This notebook follows a nanobody (VHH) of 126 residues modelled against a resolvase/invertase-type recombinase catalytic domain from *Nocardia cyriacigeorgica*. Both chains are numbered sequentially from their first residue.

Target: MIPSHFENSILHTHPNPPSAARLPRPHAIGYLRADRTTNPGFTHARLRLLAIAHGYHLTHILTVPGQDPTTDLLRLLRTLTPDTEAILTPDPTHLTDRQTHVLRTFCALHTGGDLHPRVHIAR

Starting design: EVQLVESGGGLVQAGDSLRLSCTASGRTSSIFAMAWFRQAPGKEREFVSVIVLVNGLTDYADSVRGRFSISADSAKNTVYLQMNSLKPEDTAVYYCAVSNSRSFNLLFSSGGYDHWGQGTQVTVSS

Co-folded model of the target and the binder:
């Protein structure tokens, strides 16, 4: 005796297209300044939630001293890979205006809830 | 196609300075970064310095940091390498290179560069 379900016998194999949740997520790096971070555990949790909210795979979180903006920027830039789509910070105070300008030539920025898209380079 | 012409190499004594230049011509509108590499006899080509043209960001190999300075004249599609306090270990063929890559990490290896100059010899005698 072979049980059959009426709906199963009618439905041919229509492979569902992969949902966006099943495709590889774009990569992001978390970035924060130690001198702007009073509770690292809480701040790391906020960055993970930010990544989830925007659909990123958070590869790691880079914490910098915050005293030398140029050195901090170069450390972050050297961690970027071709797969890095965005930098996530807890809020705008973790980046200077200069750092924001430079980083946007490479990837998008999420400073808390604000999105700063990658800049199209024209000369 | 992009063409690169280096100049400024030569023979100098330890402690001297040299200034290299490299001019890009042809289809230059897509150039993101310009860099200097060098290759000593029997060694691999190594990164020296890079400048990102759109924002002026620069970086250097540790062996030259503080002695060498890269700059660009974007109107002339020309990059310069000021080499101060030269040492015998700076002896090499210096190559100019250009990259269209927007991945900063790739700019420190030769594989990140799309076009290369013919090179200019720098010789530093002790």
């Amino acid at each position: 005796m072979i049980p059959s379900h009426f709906e199963n016998s009618i439905l041919h194999t229509h492979p569902n297209p992969p949902s966006a949740a099943r495709l590889p997520r774009p990569h992001a790096i978390g970035y924060l300044r130690a001198d702007r971070t009073t509770n690292p555990g809480f701040t790391h949790a906020r960055l993970r939630l930010l990544a989830i909210a925007h659909g990123y795979h958070l590869t790691h979180i880079l914490t910098v001293p915050g005293q030398d903006p140029t050195t901090d920027l170069l450390r972050l830039l050297r961690t970027l890979t071709p797969d890095t789509e965005a930098i996530l910070t807890p809020d705008p105070t973790h980046l200077t205006d200069r750092q924001t300008h430079v980083l946007r030539t490479f990837c998008a920025l999420h400073t808390g809830g604000d999105l700063h898209p990658r800049v199209h380079i024209a000369r | 196609e992009v063409q690169l012409v280096e100049s400024g190499g030569g023979l100098v004594q330890a402690g001297d300075s040299l200034r290299l230049s490299c001019t890009a011509s042809g289809r230059t509108s897509s150039i993101f970064a310009m860099a200097w590499f060098r290759q000593a006899p029997g060694k691999e080509r190594e990164f020296v310095s890079v400048i990102v043209l759109v924002n002026g960001l620069t970086d250097y190999a540790d062996s030259v940091r503080g002695r060498f300075s890269i700059s660009a004249d974007s109107a002339k599609n020309t990059v310069y390498l000021q080499m101060n306090s030269l040492k015998p270990e700076d002896t090499a063929v210096y190559y100019c290179a250009v990259s269209n890559s927007r991945s900063f990490n790739l700019l420190f290896s030769s594989g990140g560069y799309d076009h290369w100059g013919q090179g200019t010899q720098v010789t530093v005698s002790s």

All structures and outcomes here were computed, not measured, so experiments might show different binding. The starting design had no confidently predicted placement on the target, so its contacts could not be read. It was the first working design.

## Round 1: N100A/F108V

Both swaps fell in CDR3. Asn100 became alanine and Phe108 became valine; what the old side chains touched was unknown.

Seemingly, the N100A/F108V variant's predicted affinity for the target was much higher than the starting design's. It became the working design. The binder now had a confident modelled placement, with Val108 against the target's Arg78 and Ala100 touching nothing steadily. With no earlier contacts to compare, the gain could not be explained or assigned to either swap.

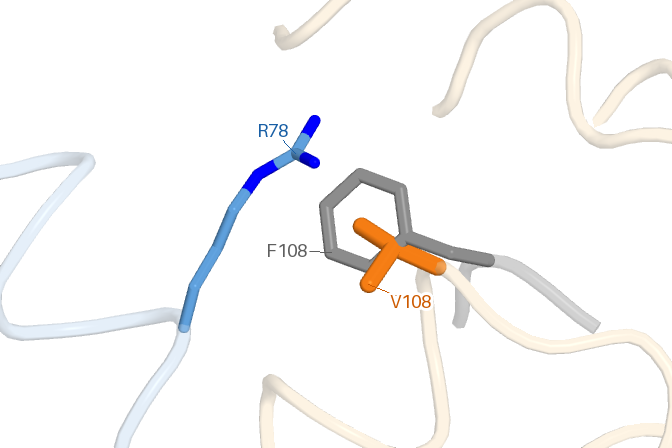
Close-up of F108V, with the old side chain in gray, the new one in orange and the target's Arg78 in blue. Dashes in these pictures mark polar contacts in a single prediction; the description keeps to bonds found in a majority of the models.

## Round 2: S29Y/F104I

Ser29, in CDR1, sat at the edge of the interface near the target's Arg123. Phe104, in CDR3, lay against the target's Leu77, Arg78 and Phe106. They became tyrosine and isoleucine.

S29Y/F104I was expected to weaken binding greatly, and the working design stayed as it was. The variant had no reliable placement, so its contacts were unknown. Isoleucine is greasy but not aromatic, and losing the ring beside Phe106 may have hurt; the tyrosine could equally have contributed.

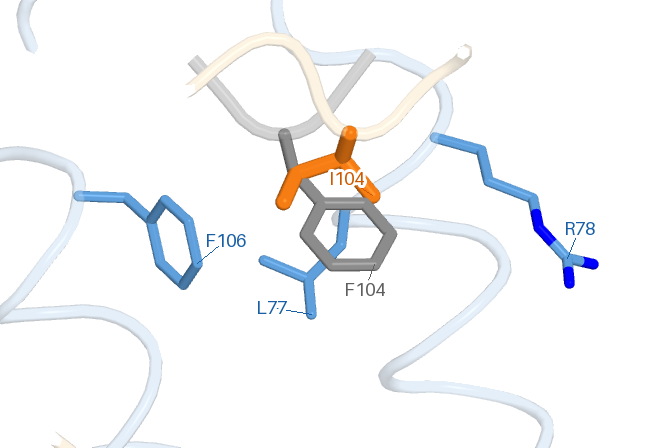
Close-up of F104I, with the target's Leu77, Arg78 and Phe106.

## Round 3: S103A

Ser103, in CDR3, rested on the target's Pro82. This single swap made it alanine.

S103A likely made the binder tighter than the working design, by prediction, and was carried forward. Ala103 touched Thr81 as well as Pro82, although Val54 elsewhere in the binder lost its contact with Thr105. A small side chain without a hydroxyl probably suited the greasy surface of Pro82 better.

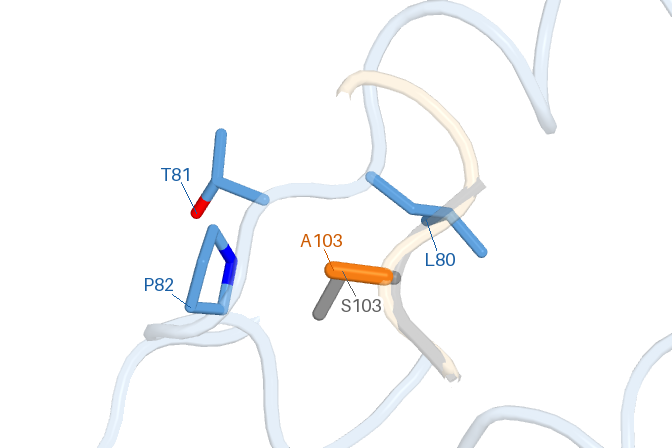
Close-up of S103A, with the target's Leu80, Thr81 and Pro82.

## Round 4: D59E/F104Y

Asp59, in CDR2, touched the target's Leu74 and formed a salt bridge with Arg78. It became glutamate, while Phe104, still against Leu77, Arg78 and Phe106, became tyrosine.

Seemingly, the D59E/F104Y variant's predicted affinity was far lower than the working design's, which was kept. No trustworthy placement emerged. Glutamate keeps the negative charge but is longer, and tyrosine adds a polar hydroxyl to a largely greasy contact; either change might have been responsible.

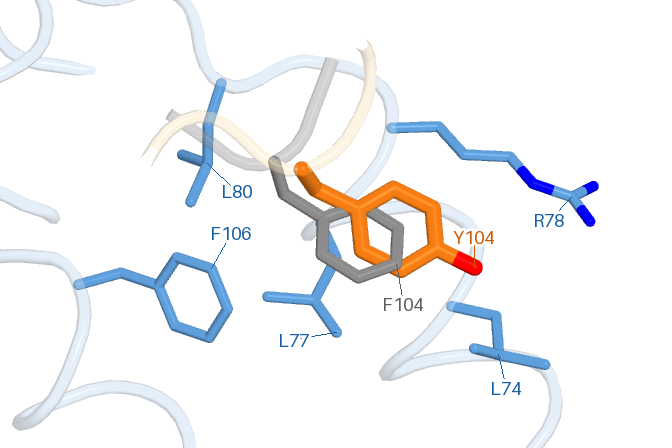
Close-up of F104Y, with the target's Leu74, Leu77, Arg78, Leu80 and Phe106.

## Round 5: A103F/L107M

Ala103 lay against the target's Thr81 and Pro82, and Leu107, also in CDR3, only grazed Phe106. They became phenylalanine and methionine.

A103F/L107M was expected to weaken binding greatly, and the working design was retained. Phe103 kept both of its neighbors, Met107 settled against Phe106, Asn55 reached Val102 and Phe104 reached Leu74. But Arg102 lost its side-chain hydrogen bonds to the backbone of Thr105 and Val119, and Tyr60 lost its backbone hydrogen bond to Arg78. The bulk of Phe103 may have disturbed this network, though the swaps were not separated.

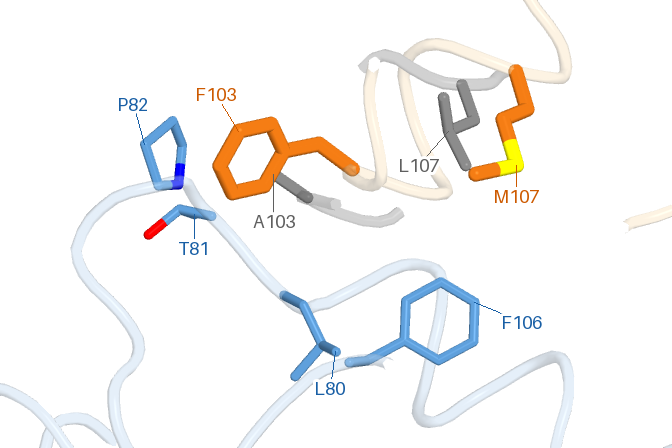
Close-up of A103F and L107M, with the target's Leu80, Thr81, Pro82 and Phe106.

## Round 6: I31G/D59F

Ile31, in CDR1, made a backbone hydrogen bond to the target's Arg123. Asp59 held its salt bridge with Arg78 and its contact with Leu74. They became glycine and phenylalanine.

I31G/D59F likely made a looser binder than the working design, by prediction, and was not carried forward. The whole placement shifted. Gly31 had no steady contact, and Phe59 lay on Leu77 and Phe106. Val52 and Leu57 gained Thr105, and Val54 gained Val119, but Leu57 left Leu77 and Tyr60 lost its bond to Arg78. The binder's Arg65 also moved away from the like-charged Arg78. An uncharged ring cannot replace aspartate's salt bridge, which may be part of the loss.

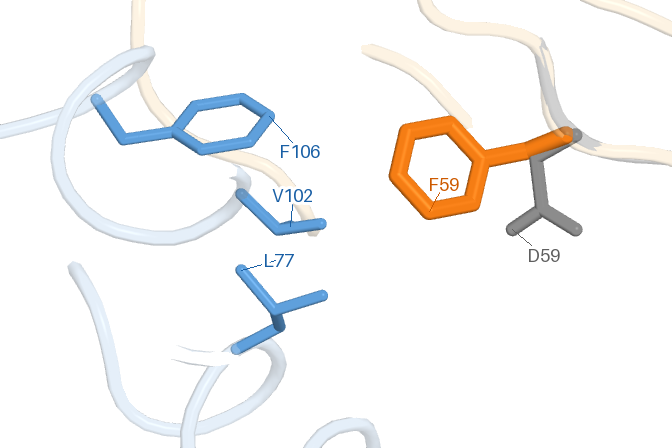
Close-up of D59F, the old binder laid onto the new pose, with the target's Leu77, Val102 and Phe106.

## Round 7: N55D/F104H

Asn55, in CDR2, hydrogen-bonded to the target's Thr105, and Phe104 kept its place on Leu77, Arg78 and Phe106. They became aspartate and histidine.

Seemingly, the N55D/F104H variant's predicted affinity was far lower than the working design's, which stayed in place. The variant's placement was too uncertain to read. Histidine is aromatic but more polar than phenylalanine, which may have suited the greasy neighbors poorly; the new charge at position 55 could also have mattered.

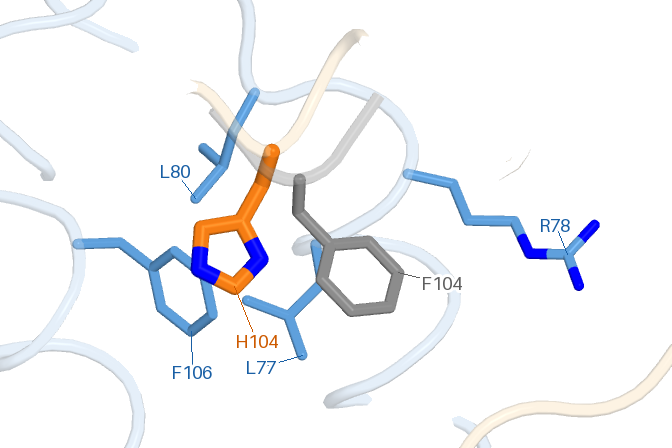
Close-up of F104H, the variant laid onto the earlier design's pose, with the target's Leu77, Arg78, Leu80 and Phe106.

## Round 8: L57M/L107Q

Leu57, in CDR2, nestled among the target's Leu77, Val102 and Phe106. Leu107 lay at the margin of Phe106. They became methionine and glutamine.

L57M/L107Q was expected to weaken binding greatly, so the working design was unchanged. There was again no dependable placement. Methionine is greasy too, and Leu107 had made little contact, so the earlier contacts did not explain so large a loss.

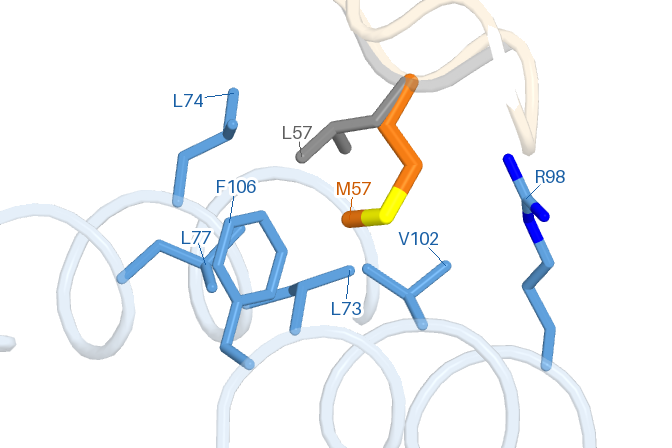
Close-up of L57M, the variant laid onto the earlier design's pose, with the target's Leu73, Leu74, Leu77, Arg98, Val102 and Phe106.

## Round 9: R102K/N105D

Arg102, in CDR3, hydrogen-bonded through its side chain to the backbone of the target's Thr105 and Val119. It also lay along Ile121 and Arg118, despite the like charge of the latter. Asn105 touched Leu80 and Thr81 and shared a backbone-to-backbone hydrogen bond with Leu80. They became lysine and aspartate.

R102K/N105D likely made a much looser binder than the working design, by prediction, and was set aside. No confident contacts could be read. Lysine keeps the positive charge but can form fewer hydrogen bonds than arginine, a possible reason; aspartate's added charge was not tested separately.

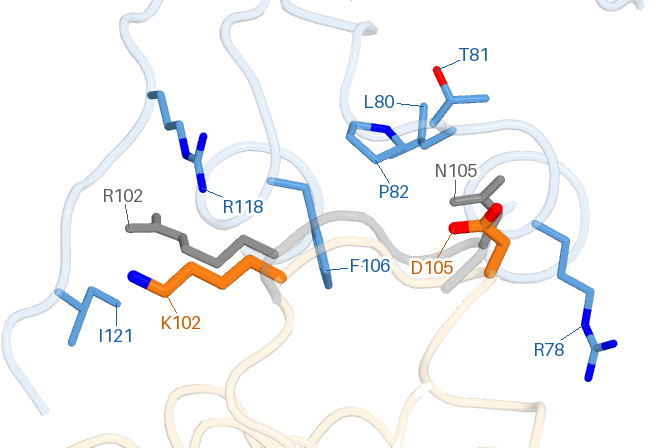
Close-up of R102K and N105D, with the target's Arg78, Leu80, Thr81, Pro82, Phe106, Arg118 and Ile121.

## Round 10: G56L/N105F

Gly56, in CDR2, had no steady contact. Asn105 still touched Leu80 and Thr81 and held its backbone bond to Leu80. They became leucine and phenylalanine.

Seemingly, the G56L/N105F variant's predicted affinity was far lower than the working design's, which was kept. Phe105 spread over Arg78, Leu80, Thr81 and Pro82, while Leu56 just reached Arg98. Phe104 gained Leu74, and Val108 gained Arg78. In exchange, the backbone bond to Leu80 disappeared, as did Tyr60's to Arg78; Arg102 came off Arg118 and Leu106 came off Pro82. The larger side chain at 105 may have pushed the loop out of place, but Leu56 might also have contributed.

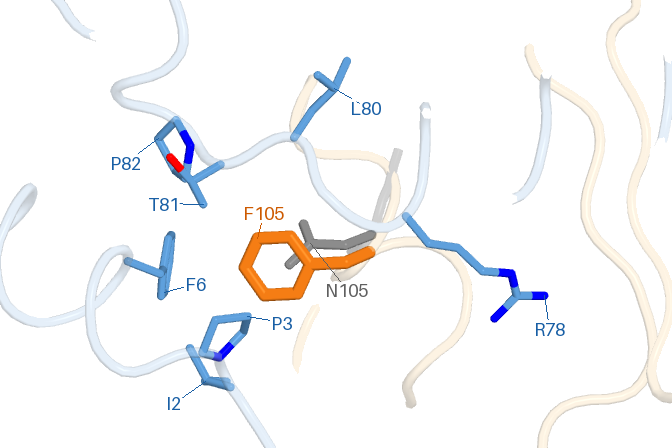
Close-up of N105F, with the target's Ile2, Pro3, Phe6, Arg78, Leu80, Thr81 and Pro82.

## Round 11: N55S

Asn55, with its hydrogen bond to the target's Thr105, became serine in a single swap.

N55S was expected to weaken binding greatly, and the working design stayed as it was. Ser55 made a backbone hydrogen bond to Arg98 instead. Phe32 and Val54 gained Thr105, and Val108 gained Arg78, but Tyr60 lost its bond to Arg78. Serine is shorter than asparagine, and the lost link to Thr105 probably outweighed these gains.

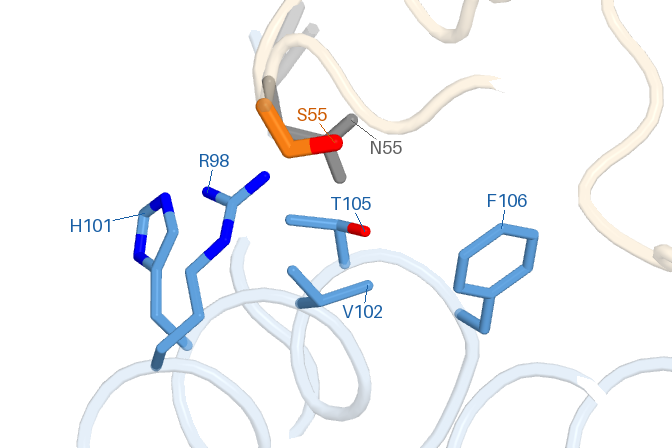
Close-up of N55S, with the target's Arg98, His101, Val102, Thr105 and Phe106.

## Round 12: S101V/N105A

Ser101, in CDR3, had no steady contact, and Asn105 touched Leu80 and Thr81 while holding its backbone bond to Leu80. They became valine and alanine.

S101V/N105A likely made the binder tighter than the working design, by prediction, and was carried forward. Ala105 kept the backbone bond and the contact with Thr81 while giving up its packing on Leu80. Phe104 added a backbone-to-backbone bond with Leu80, and Val54 touched Thr105. A small, nonpolar residue at 105 may have suited this edge, although Val101, which still touched nothing steadily, could have helped indirectly.

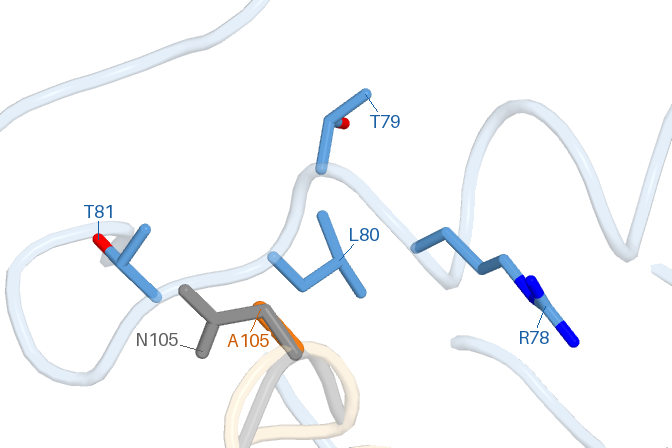
Close-up of N105A, the old binder laid onto the new pose, with the target's Arg78, Thr79, Leu80 and Thr81.

## Round 13: S30G/S109R

Ser30, in CDR1, skirted the target's Arg123, and Ser109, in CDR3, had no steady contact. They became glycine and arginine.

Seemingly, the S30G/S109R variant's predicted affinity was about the same as the working design's, which was retained. Neither new residue made a steady contact. With so little interaction at either position beforehand, a small effect was plausible.

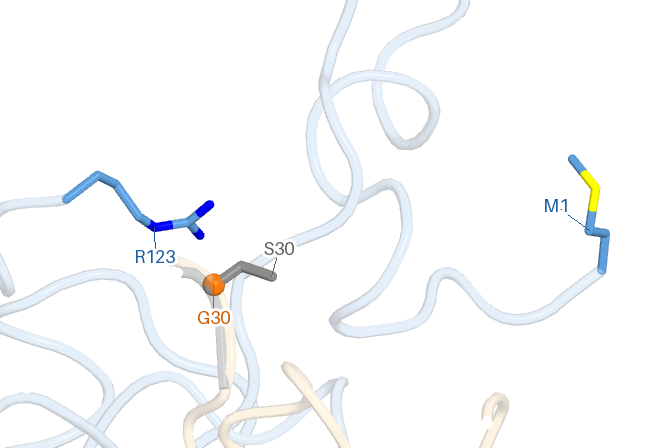
Close-up of S30G, with the target's Met1 and Arg123.

## Round 14: A100D/F104Y

Ala100 had no steady contact. Phe104 lay on Leu77, Arg78 and Phe106 and shared a backbone bond with Leu80. They became aspartate and tyrosine.

A100D/F104Y was expected to weaken binding greatly, and the working design was unchanged. Tyr104 kept its three packing partners but lost the backbone bond. Ala105 lost its own bond to Leu80, and both it and Ala103 came away from Thr81. Asp100 only approached Arg123. New contacts from Asn55 to Arg98 and Val102, and from Leu107 to Phe106, did not compensate. Tyrosine's extra hydroxyl may have disturbed the loop, but Asp100 could share the blame.

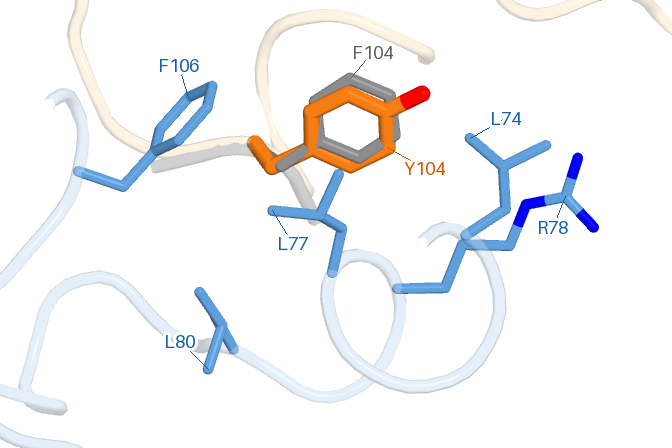
Close-up of F104Y, with the target's Leu74, Leu77, Arg78, Leu80 and Phe106.

## Round 15: T58P

Thr58, in CDR2, lay at the fringe of the target's Leu74. It alone was swapped, to proline.

T58P likely made a looser binder than the working design, by prediction, and was not carried forward. Pro58 stayed just as marginal to Leu74. The changes lay next door: Asn55 lost its hydrogen bond to Thr105, and Leu57 came away from Val102 and Phe106. The loss therefore probably came through these neighbors rather than through residue 58's own contact.

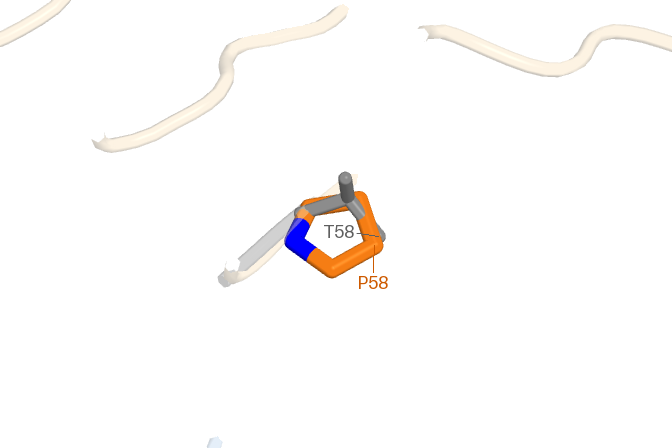
Close-up of T58P, where no target residue is close enough to be drawn.

## Round 16: L57N/D114L

Leu57 sat among the target's Leu77, Val102 and Phe106, while Asp114, in CDR3, had no steady contact. They became asparagine and leucine.

Seemingly, the L57N/D114L variant's predicted affinity was far lower than the working design's, which stayed in place. No confident placement remained. Polar asparagine was probably a poor match for Leu57's greasy surroundings, though D114L was not tested alone.

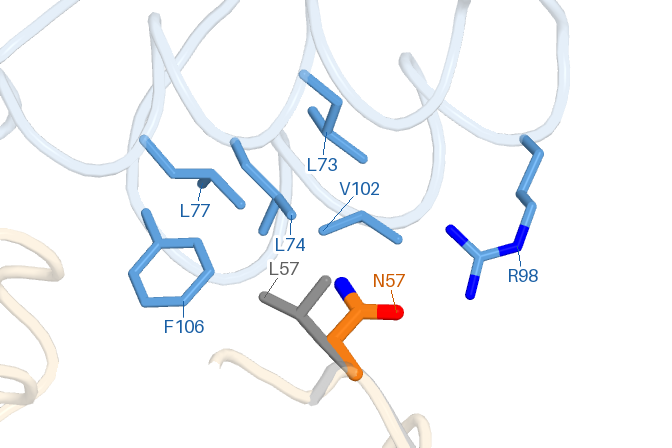
Close-up of L57N, the variant laid onto the earlier design's pose, with the target's Leu73, Leu74, Leu77, Arg98, Val102 and Phe106.

## Round 17: F32L/F104M

Phe32, in CDR1, lay on the target's Phe106 and Ile121. Phe104 covered Leu77, Arg78 and Phe106, with its backbone bonded to Leu80. They became leucine and methionine.

F32L/F104M was expected to weaken binding greatly, and the working design was kept. Leu32 only brushed Thr105 and Ile121, and Met104 retained Leu77 alone. The backbone bonds from 104 and 105 to Leu80 were lost, along with Ala105's contact with Thr81 and Tyr60's bond to Arg78. Asn55 gained Val102 and Val108 gained Arg78. Losing two aromatic rings near Phe106 probably mattered, but their separate shares are unknown.

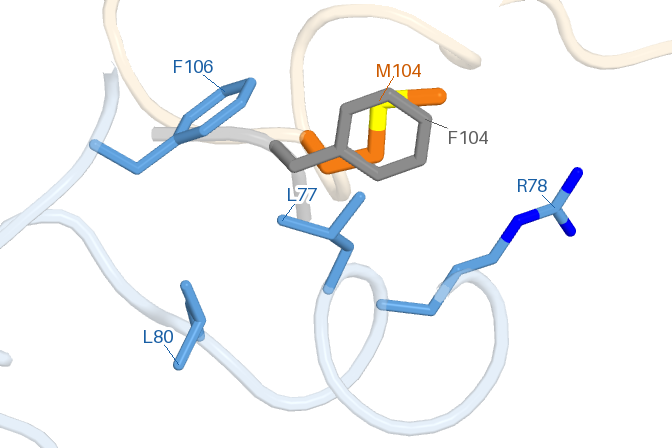
Close-up of F104M, with the target's Leu77, Arg78, Leu80 and Phe106.

## The design that emerged

The best design overall was the one reached in round 12, carrying N100A, S101V, S103A, N105A and F108V. Its predicted binding was far better than the starting design's, with a confident modelled interface.

Final design: EVQLVESGGGLVQAGDSLRLSCTASGRTSSIFAMAWFRQAPGKEREFVSVIVLVNGLTDYADSVRGRFSISADSAKNTVYLQMNSLKPEDTAVYYCAVSAVRAFALLVSSGGYDHWGQGTQVTVSS

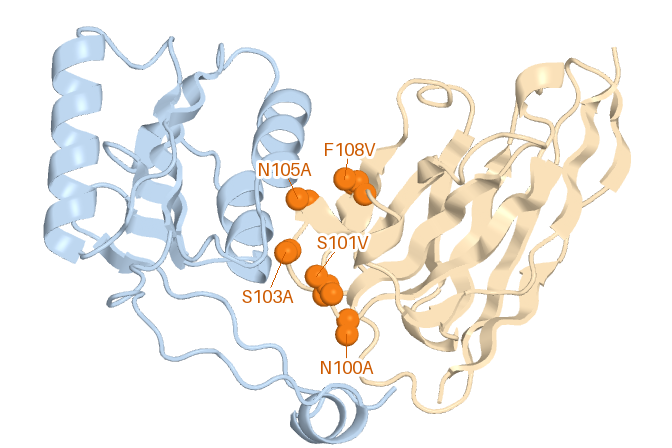
The whole final complex, with the target in pale blue, the binder in pale orange and the side chains that differ from the start as orange spheres.

## What this target wants from a binder

The predictions favor a greasy, partly aromatic core over the target's Leu77, Val102, Phe106 and Ile121. Phenylalanine is favored at 104: isoleucine, tyrosine, histidine and methionine all accompanied large predicted losses, though always alongside another swap. Leucine at 57 and phenylalanine at 32 also look worth keeping, with the same caution about paired swaps.

Around that core, specific polar contacts appear important. Asparagine at 55, bonded to Thr105, has the clearest support, since serine alone brought a large predicted loss. Aspartate at 59 pairs with Arg78, and arginine at 102 holds the backbone of Thr105 and Val119; their replacements also fared worse, but only in combinations.

Where CDR3 runs along Leu80, Thr81 and Pro82, the predictions favor small, nonpolar residues. Alanine at 103 helped on its own, and alanine at 105 helped together with S101V. Phenylalanine at either position accompanied a large loss, so bulk there is best avoided, as is proline at 58. Positions 30 and 109 tolerated their joint change, which makes them reasonable places for further variation.